# Side-chain changes in a nanobody against a winged helix-turn-helix regulator

A surface rich in glutamate, lysine and glutamine is hard to grip, because each polar group that a binder covers gives up water and needs a new partner. This was the problem at a largely helical site on a winged helix-turn-helix transcriptional regulator from Bacillales. All structures and binding outcomes here came from computational prediction, and none was measured.

Target sequence: MDKELVIELERIVREISVIVKRKGRDILNDFPITPPQFTALVWLQEEGDMTIGELSQKMYLACSTMTDLVDRMEKNDVVERVRDTRDRRVVRIHLLDKGVALIQDVMKARQAYLSEVMSHFSEDEIKEILKHLSLLHQEMNK

Starting nanobody: QVQLVESGGGLVQVGGSLRLSCVVSGSIANLNQIGWYRQAPGKRREMVADIFESGITIYAGSVKGRFTISRDNAKKTSYLQMNNVKPEDTGVYYCRLELMEAYWGQGTQVTVSS

Predicted complex (target, then binder):
């Protein structure tokens, strides 16, 4: 492995991560949702219904903090609590249509930014970026 | 819990065809990105094919033109059609689902015989 390539790749990945994180926070300023709430909604959309315990573990938040977030999201009709059909003692958080729509609107804004950034790239260049980033992401997400 | 179950592996002659299936179960809304990896004895696990929610596909160079990945979202299933198989295609084939976390199946053996 060429050490100079790894040094530059680490720098570029780190700098991209900072930029994407900052832009994501700026975009959320225009929506009625906080960054932790948005993250919770994405977990629910991607992974399905989850308990507060599961969400708190995924998000590295105390259960009491997660309960407060879920209470606010439920009050805003973006999620609801549902009882597990096989074990009614288990309560799971379910993403509602309003929550799905909110995620979609935030993602459209994020995608519009990325589309503008790549506006001068050819379709072939964009496909190469997608391929290599997907391979890197899959190796990192083992 | 998300679970992936591969099927369709077995013995196939050089130049033959085989179709692998991966059924995803669990409480999930969509198959975001689902794909196939393989591992030959003593080798690293390598990507074979991948398909995005949009329908965009990616193939390893060694299988491009011979293998076709597809998905059926209603059945939560991914397929790998393997045509014109070669001895180097021998290995354990794994299904991988890319959500916030990665999920793997247990694998299905494909053995190409001359």

Numbering is sequential along each chain, with no antibody scheme applied. Each round changed the current lead, initially the starting nanobody, and was compared with it.

## Round 1: Gln33→His, Phe52→His, Arg96→Asn

These changes were predicted to diminish binding sharply, leaving no reliable pose. Gln33 had only grazed the target, but Phe52 had rested on target Leu130, and Arg96 had hydrogen-bonded to the backbone of target Gln138 and Asn141. Histidine's polarity or asparagine's shorter reach may have been responsible.

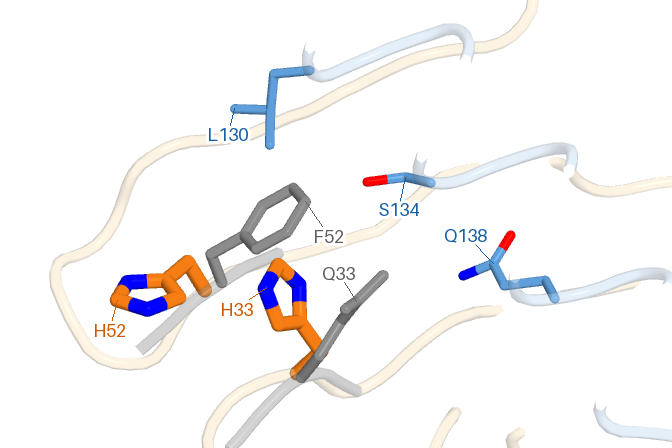
Gln33→His and Phe52→His overlaid on the earlier pose near target Leu130, Ser134 and Gln138, with old side chains gray, new ones orange and target residues blue. Throughout, dashed lines are the polar contacts of just the one model drawn; the text follows the consensus of the predictions, so the two can differ.

## Round 2: Met100→Asn

Predicted binding was greatly reduced by this single CDR3 change, and no dependable complex emerged. Met100 had lain against target Val42, Trp43, Glu46 and Glu47, a patch that short, polar asparagine probably could not fill.

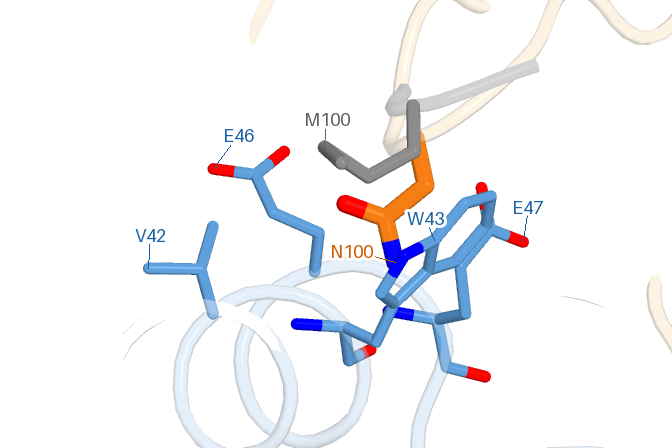
Met100→Asn overlaid on the earlier pose beside target Val42, Trp43, Glu46 and Glu47.

## Round 3: Phe52→Leu, Glu101→Arg

The pair underperformed badly in silico, with no credible placement. Glu101 had formed a salt bridge with target Lys58, which arginine would be expected to repel. Losing the Phe52 ring against target Leu130 may also have mattered.

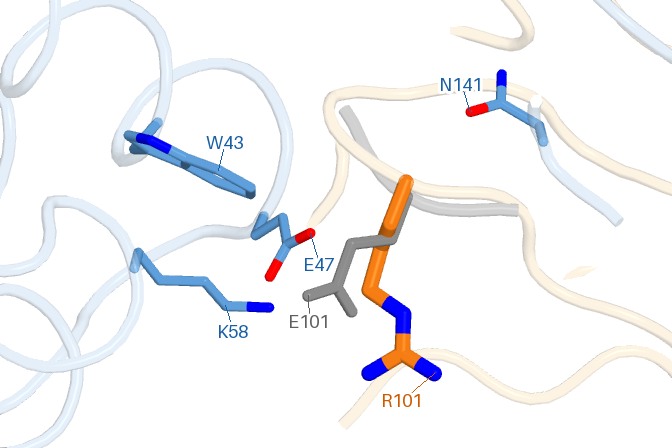
Glu101→Arg with target Trp43, Glu47, Lys58 and Asn141.

## Round 4: Glu98→Leu, Leu99→Gln

This variant was predicted to bind better and became the current lead. Glu98 had touched target His137 and hydrogen-bonded to Asn141, whereas leucine nestled against target Ser134, His137 and Gln138. Gln99 gave up leucine's packing on target Glu47 and only brushed the surface.

Elsewhere, binder Tyr37 gained contact with target Leu135, while binder Arg44 lost its salt bridge to target Glu139. Replacing a charge with nonpolar packing at 98 plausibly helped, although neither change was tested alone.

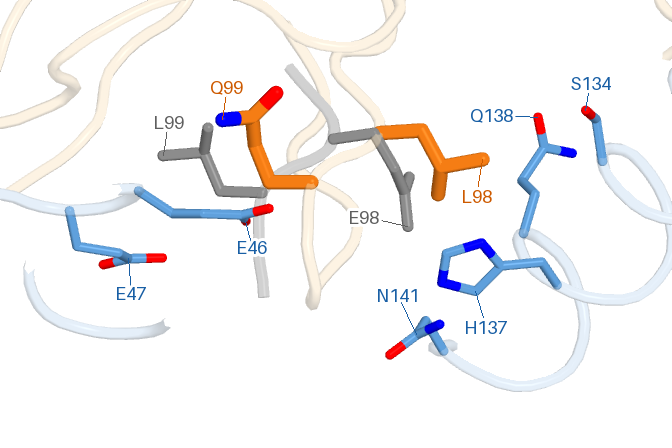
Glu98→Leu and Leu99→Gln with target Glu46, Glu47, Ser134, His137, Gln138 and Asn141.

## Round 5: Gln33→Glu, Glu101→Phe

The predicted effect was negative. Glu33 kept glutamine's hydrogen bond to target Ser134. Phe101 leaned on target Trp43 and removed a like-charge approach to target Glu47, but gave up the salt bridge to target Lys58. That trade may have been unfavorable, and binder Asn32 also lost its bond to target Glu46.

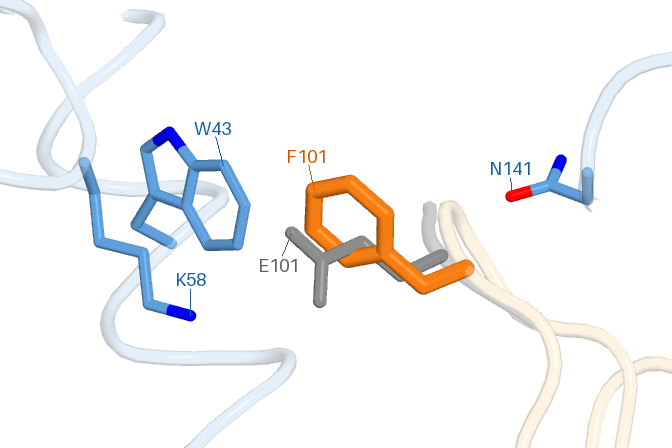
Glu101→Phe with target Trp43, Lys58 and Asn141.

## Round 6: Ser27→Asp, Glu101→Phe, Tyr103→Met

Predicted binding fell steeply, and the pose became uncertain. Ser27 had hydrogen-bonded to the backbone of target Glu47, which Tyr103 lightly touched. Aspartate near this acidic stretch may have compounded the removal of the Glu101 salt bridge.

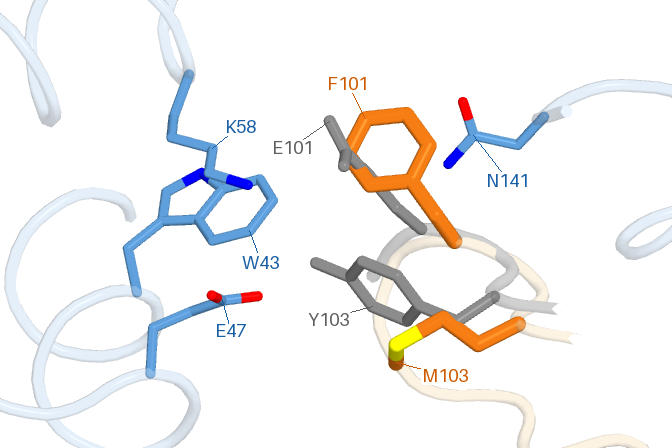
Glu101→Phe and Tyr103→Met with target Trp43, Glu47, Lys58 and Asn141.

## Round 7: Ser27→Asp, Gln33→Tyr, Tyr103→Ile

This combination was predicted to bind far worse and yielded no trustworthy pose. Like round 6, it introduced Asp27 and removed Tyr103. Bulky tyrosine may also have fitted poorly where Gln33 had bonded to target Ser134.

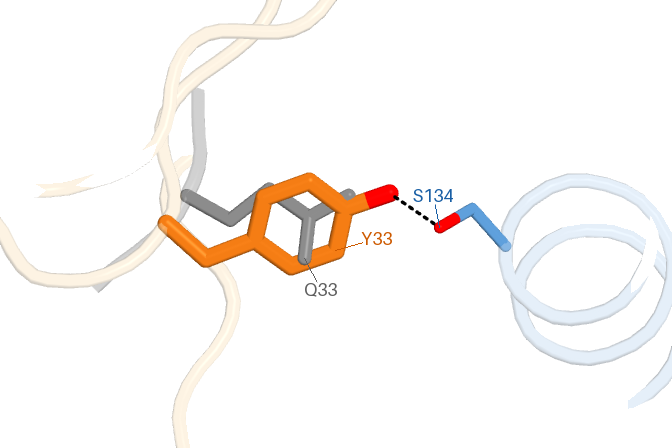
Gln33→Tyr beside target Ser134.

## Round 8: Ile28→Tyr, Asp50→Glu

The predicted effect was strongly negative, with no convincing complex. Ile28 had only skimmed target Glu46 and Glu47, and Asp50 had no persistent target contact. Crowding by tyrosine is conceivable, but the contacts did not explain the result.

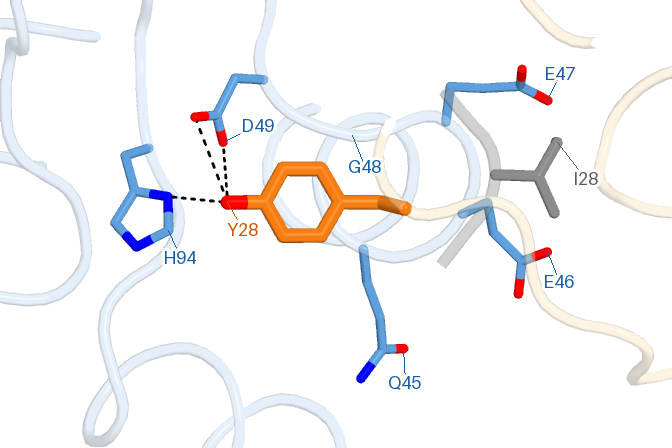
Ile28→Tyr near target Gln45, Glu46, Glu47, Gly48 and Asp49.

## Round 9: Arg96→Asp, Tyr103→Leu

These changes greatly diminished predicted binding, and the nanobody could not be placed reliably. Arg96 had both lain against and hydrogen-bonded to target Gln138, a role that short, acidic aspartate seems unlikely to fill. Tyr103 had made only slight contact with target Glu47.

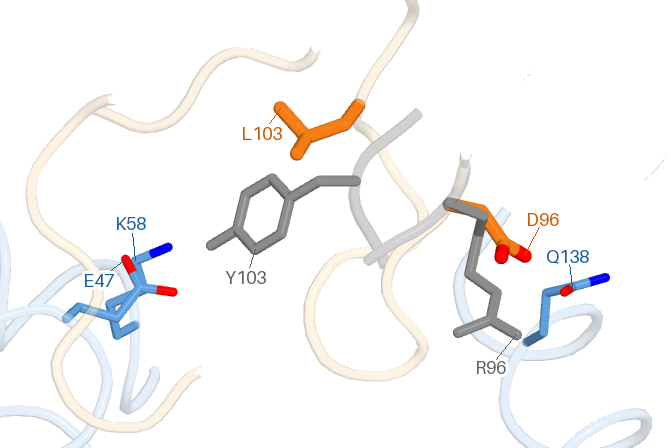
Arg96→Asp and Tyr103→Leu overlaid on the earlier pose near target Glu47, Lys58 and Gln138.

## Round 10: Ser27→Gln

Predicted binding was essentially unchanged, so the current lead stayed. Glutamine retained serine's hydrogen bond to the backbone of target Glu47 and also reached that of Asp49. Such an exposed bond may gain little over bonding to water.

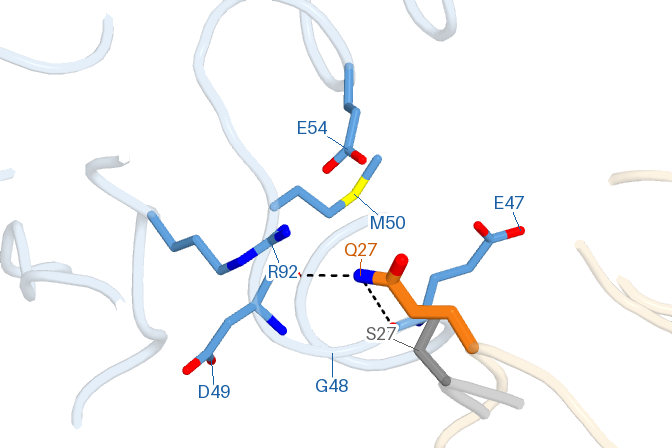
Ser27→Gln near target Glu47, Gly48, Asp49 and Glu54.

## Round 11: Ser27→Gln, Glu53→Gly, Ile56→Val

This variant outperformed the current lead in silico and replaced it. Gln27 bonded to the backbone of target Asp49 instead of Glu47, and binder Asn30 gained bonds to the backbone of target Gln45 and Glu46. In CDR2, position 53 had no stable contact before or after, and Val56, like isoleucine, only grazed target Leu130.

Since Gln27 alone had been neutral, the CDR2 changes probably contributed, perhaps by removing a negative charge or relaxing the loop.

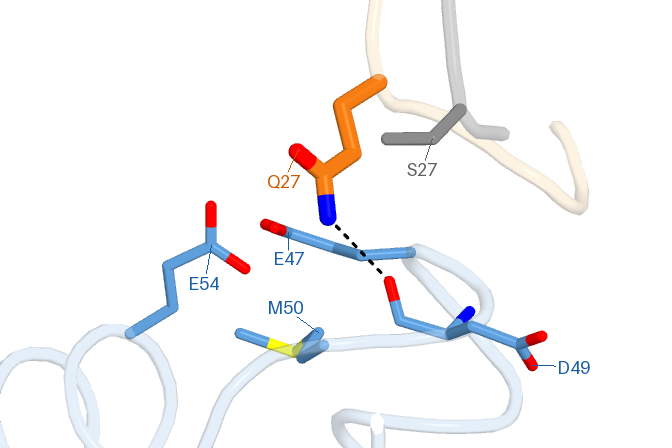
Ser27→Gln with target Glu47, Asp49, Met50 and Glu54.

## Round 12: Ile28→Gly, Phe52→Asn, Arg96→Trp

Predicted binding was severely reduced, and no pose was well supported. The changes removed Ile28's light contact with target Glu46 and Glu47, the Phe52 ring on target Leu130, and the arginine bonded to target Gln138. Their separate costs could not be resolved.

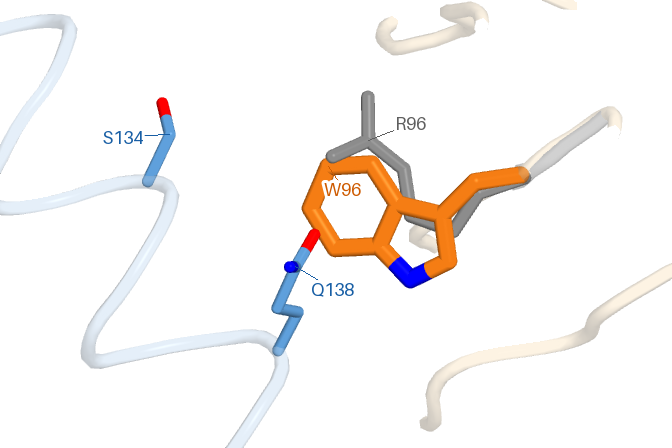
Arg96→Trp overlaid on the earlier pose beside target Ser134 and Gln138.

## Round 13: Asn30→Ser

The predicted effect was neutral, and Asn30 was retained. Serine lost the hydrogen bond to the backbone of target Gln45 but kept the main-chain bond to target Glu46, suggesting that asparagine's side chain added little.

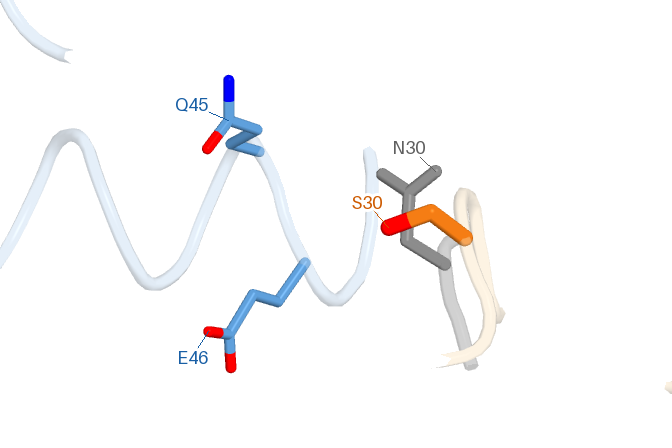
Asn30→Ser beside target Gln45 and Glu46.

## Round 14: Ala29→Ser

This change was predicted to boost binding and was carried forward. Ala29 had packed against target Glu47 and shared a main-chain hydrogen bond with Glu46, yet serine made no lasting target contact.

Binder Asn30 also lost its bonds, while Ile28 settled onto target Glu47, and Gln99 and the Met100 backbone gained bonds to target Glu46. The benefit therefore seems indirect, with CDR3 taking over from CDR1 at this glutamate.

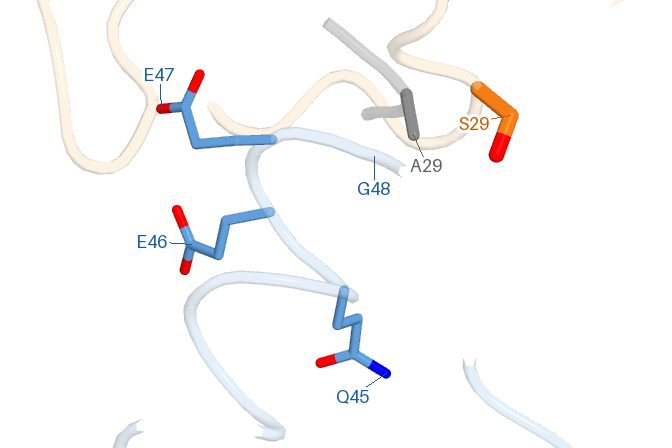
Ala29→Ser near target Gln45, Glu46, Glu47 and Gly48.

## Round 15: Ser29→Ala, Gln99→Leu, Ala102→Pro

The variant was predicted to bind much worse. Ala29 only brushed target Gln45 and Glu46. Leu99 packed on target Glu47 but lost Gln99's bonds to target Glu46 and His137, while Pro102 pressed against target Gln138 and Asn141, the latter of which alanine had grazed.

The Ile28 and Met100 contacts gained in round 14 disappeared. Undoing that arrangement probably outweighed the new packing, and proline may have constrained CDR3.

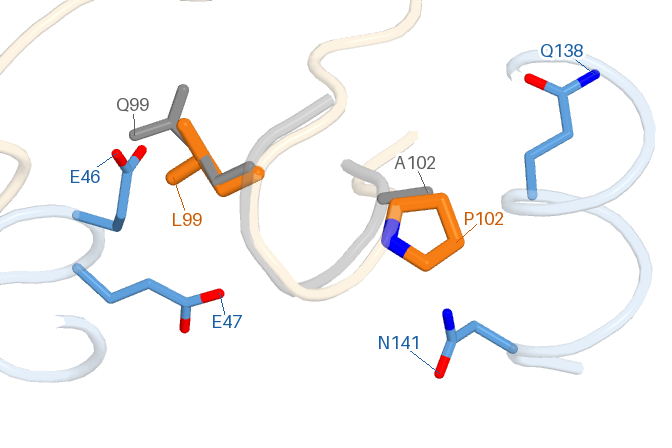
Gln99→Leu and Ala102→Pro with target Glu46, Glu47, Gln138 and Asn141.

## Round 16: Gln33→Ile, Val56→Ile, Leu98→Ile

These changes underperformed heavily in silico, leaving the pose unresolved. Val56 had been marginal to the interface, but isoleucine could not reproduce Gln33's bond to target Ser134. At 98, its β-branched shape may have fitted target Ser134, His137 and Gln138 less well than leucine.

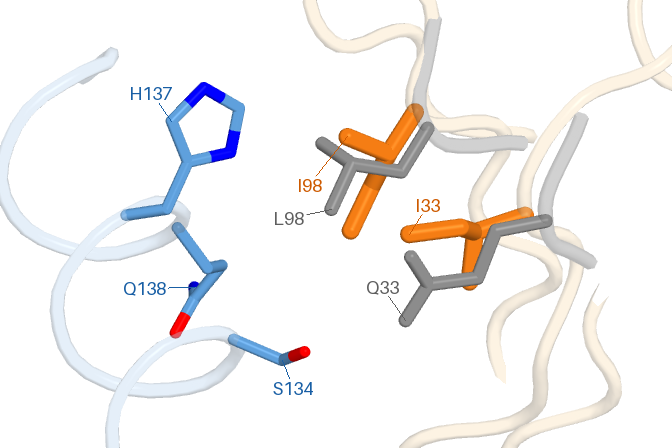
Leu98→Ile and Gln33→Ile with target Ser134, His137 and Gln138.

## Round 17: Val56→Ile, Leu98→Gln, Gln99→Leu

The predicted effect was large and negative. Ile56 packed more fully on target Leu130. Gln98, like the original glutamate, touched target His137 and bonded to Asn141, abandoning leucine's contact with Ser134 and Gln138. Leu99 exchanged hydrogen bonds for packing on target Glu46 and Glu47, and binder Gln33 lost its bond to target Ser134. Together with round 4, this suggested a preference for a nonpolar 98 beside a polar 99.

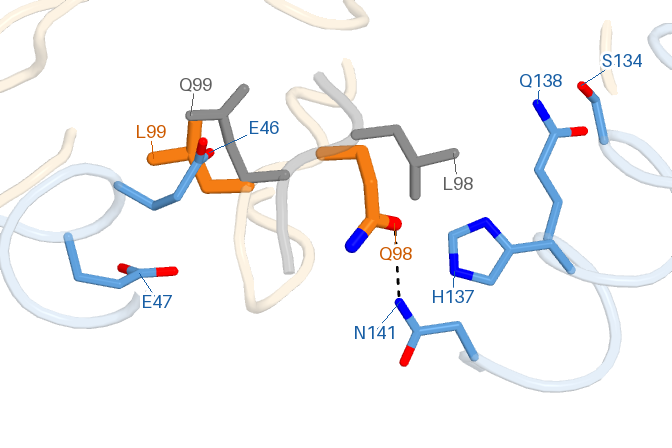
Leu98→Gln and Gln99→Leu with target Glu46, Glu47, Ser134, His137, Gln138 and Asn141.

## The resulting design

The best design came from round 14 and carried Ser27→Gln, Ala29→Ser, Glu53→Gly, Ile56→Val, Glu98→Leu and Leu99→Gln. It was predicted to bind far better than the starting nanobody, with a confidently modelled interface.

Final nanobody: QVQLVESGGGLVQVGGSLRLSCVVSGQISNLNQIGWYRQAPGKRREMVADIFGSGVTIYAGSVKGRFTISRDNAKKTSYLQMNNVKPEDTGVYYCRLLQMEAYWGQGTQVTVSS

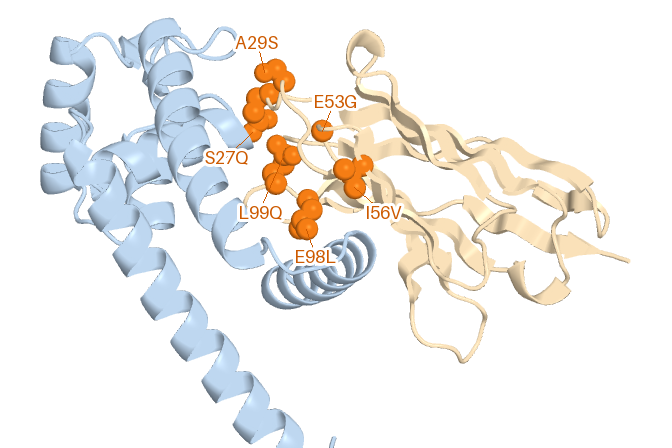
The final complex, with the target pale blue, the binder pale orange and side chains differing from the start as orange spheres.

## What the predictions favor at this site

The predictions favored a CDR3 that bridged two helical stretches of the target. It placed a long nonpolar side chain, Met100, against target Trp43, Glu46 and Glu47, and Leu98 against target Ser134, His137 and Gln138. Around these, polar Gln99 bonded to the backbone of target Glu46, acidic Glu101 paired with target Lys58, and long, basic Arg96 engaged target Gln138.

Outside CDR3, the favored design set aromatic Phe52 on target Leu130, Tyr37 on target Leu135 and Gln138, and the amides of Asn32 and Gln33 on target Glu46 and Ser134, respectively. Serine was preferred to alanine at 29, while 27 and 30 tolerated neutral polar alternatives.

The clearest change to avoid was asparagine at 100. The predictions also disfavored aspartate at 27, leucine at 99, and replacing Gln33, Phe52, Arg96, Leu98, Glu101 or Tyr103, although those changes were only tested in combinations.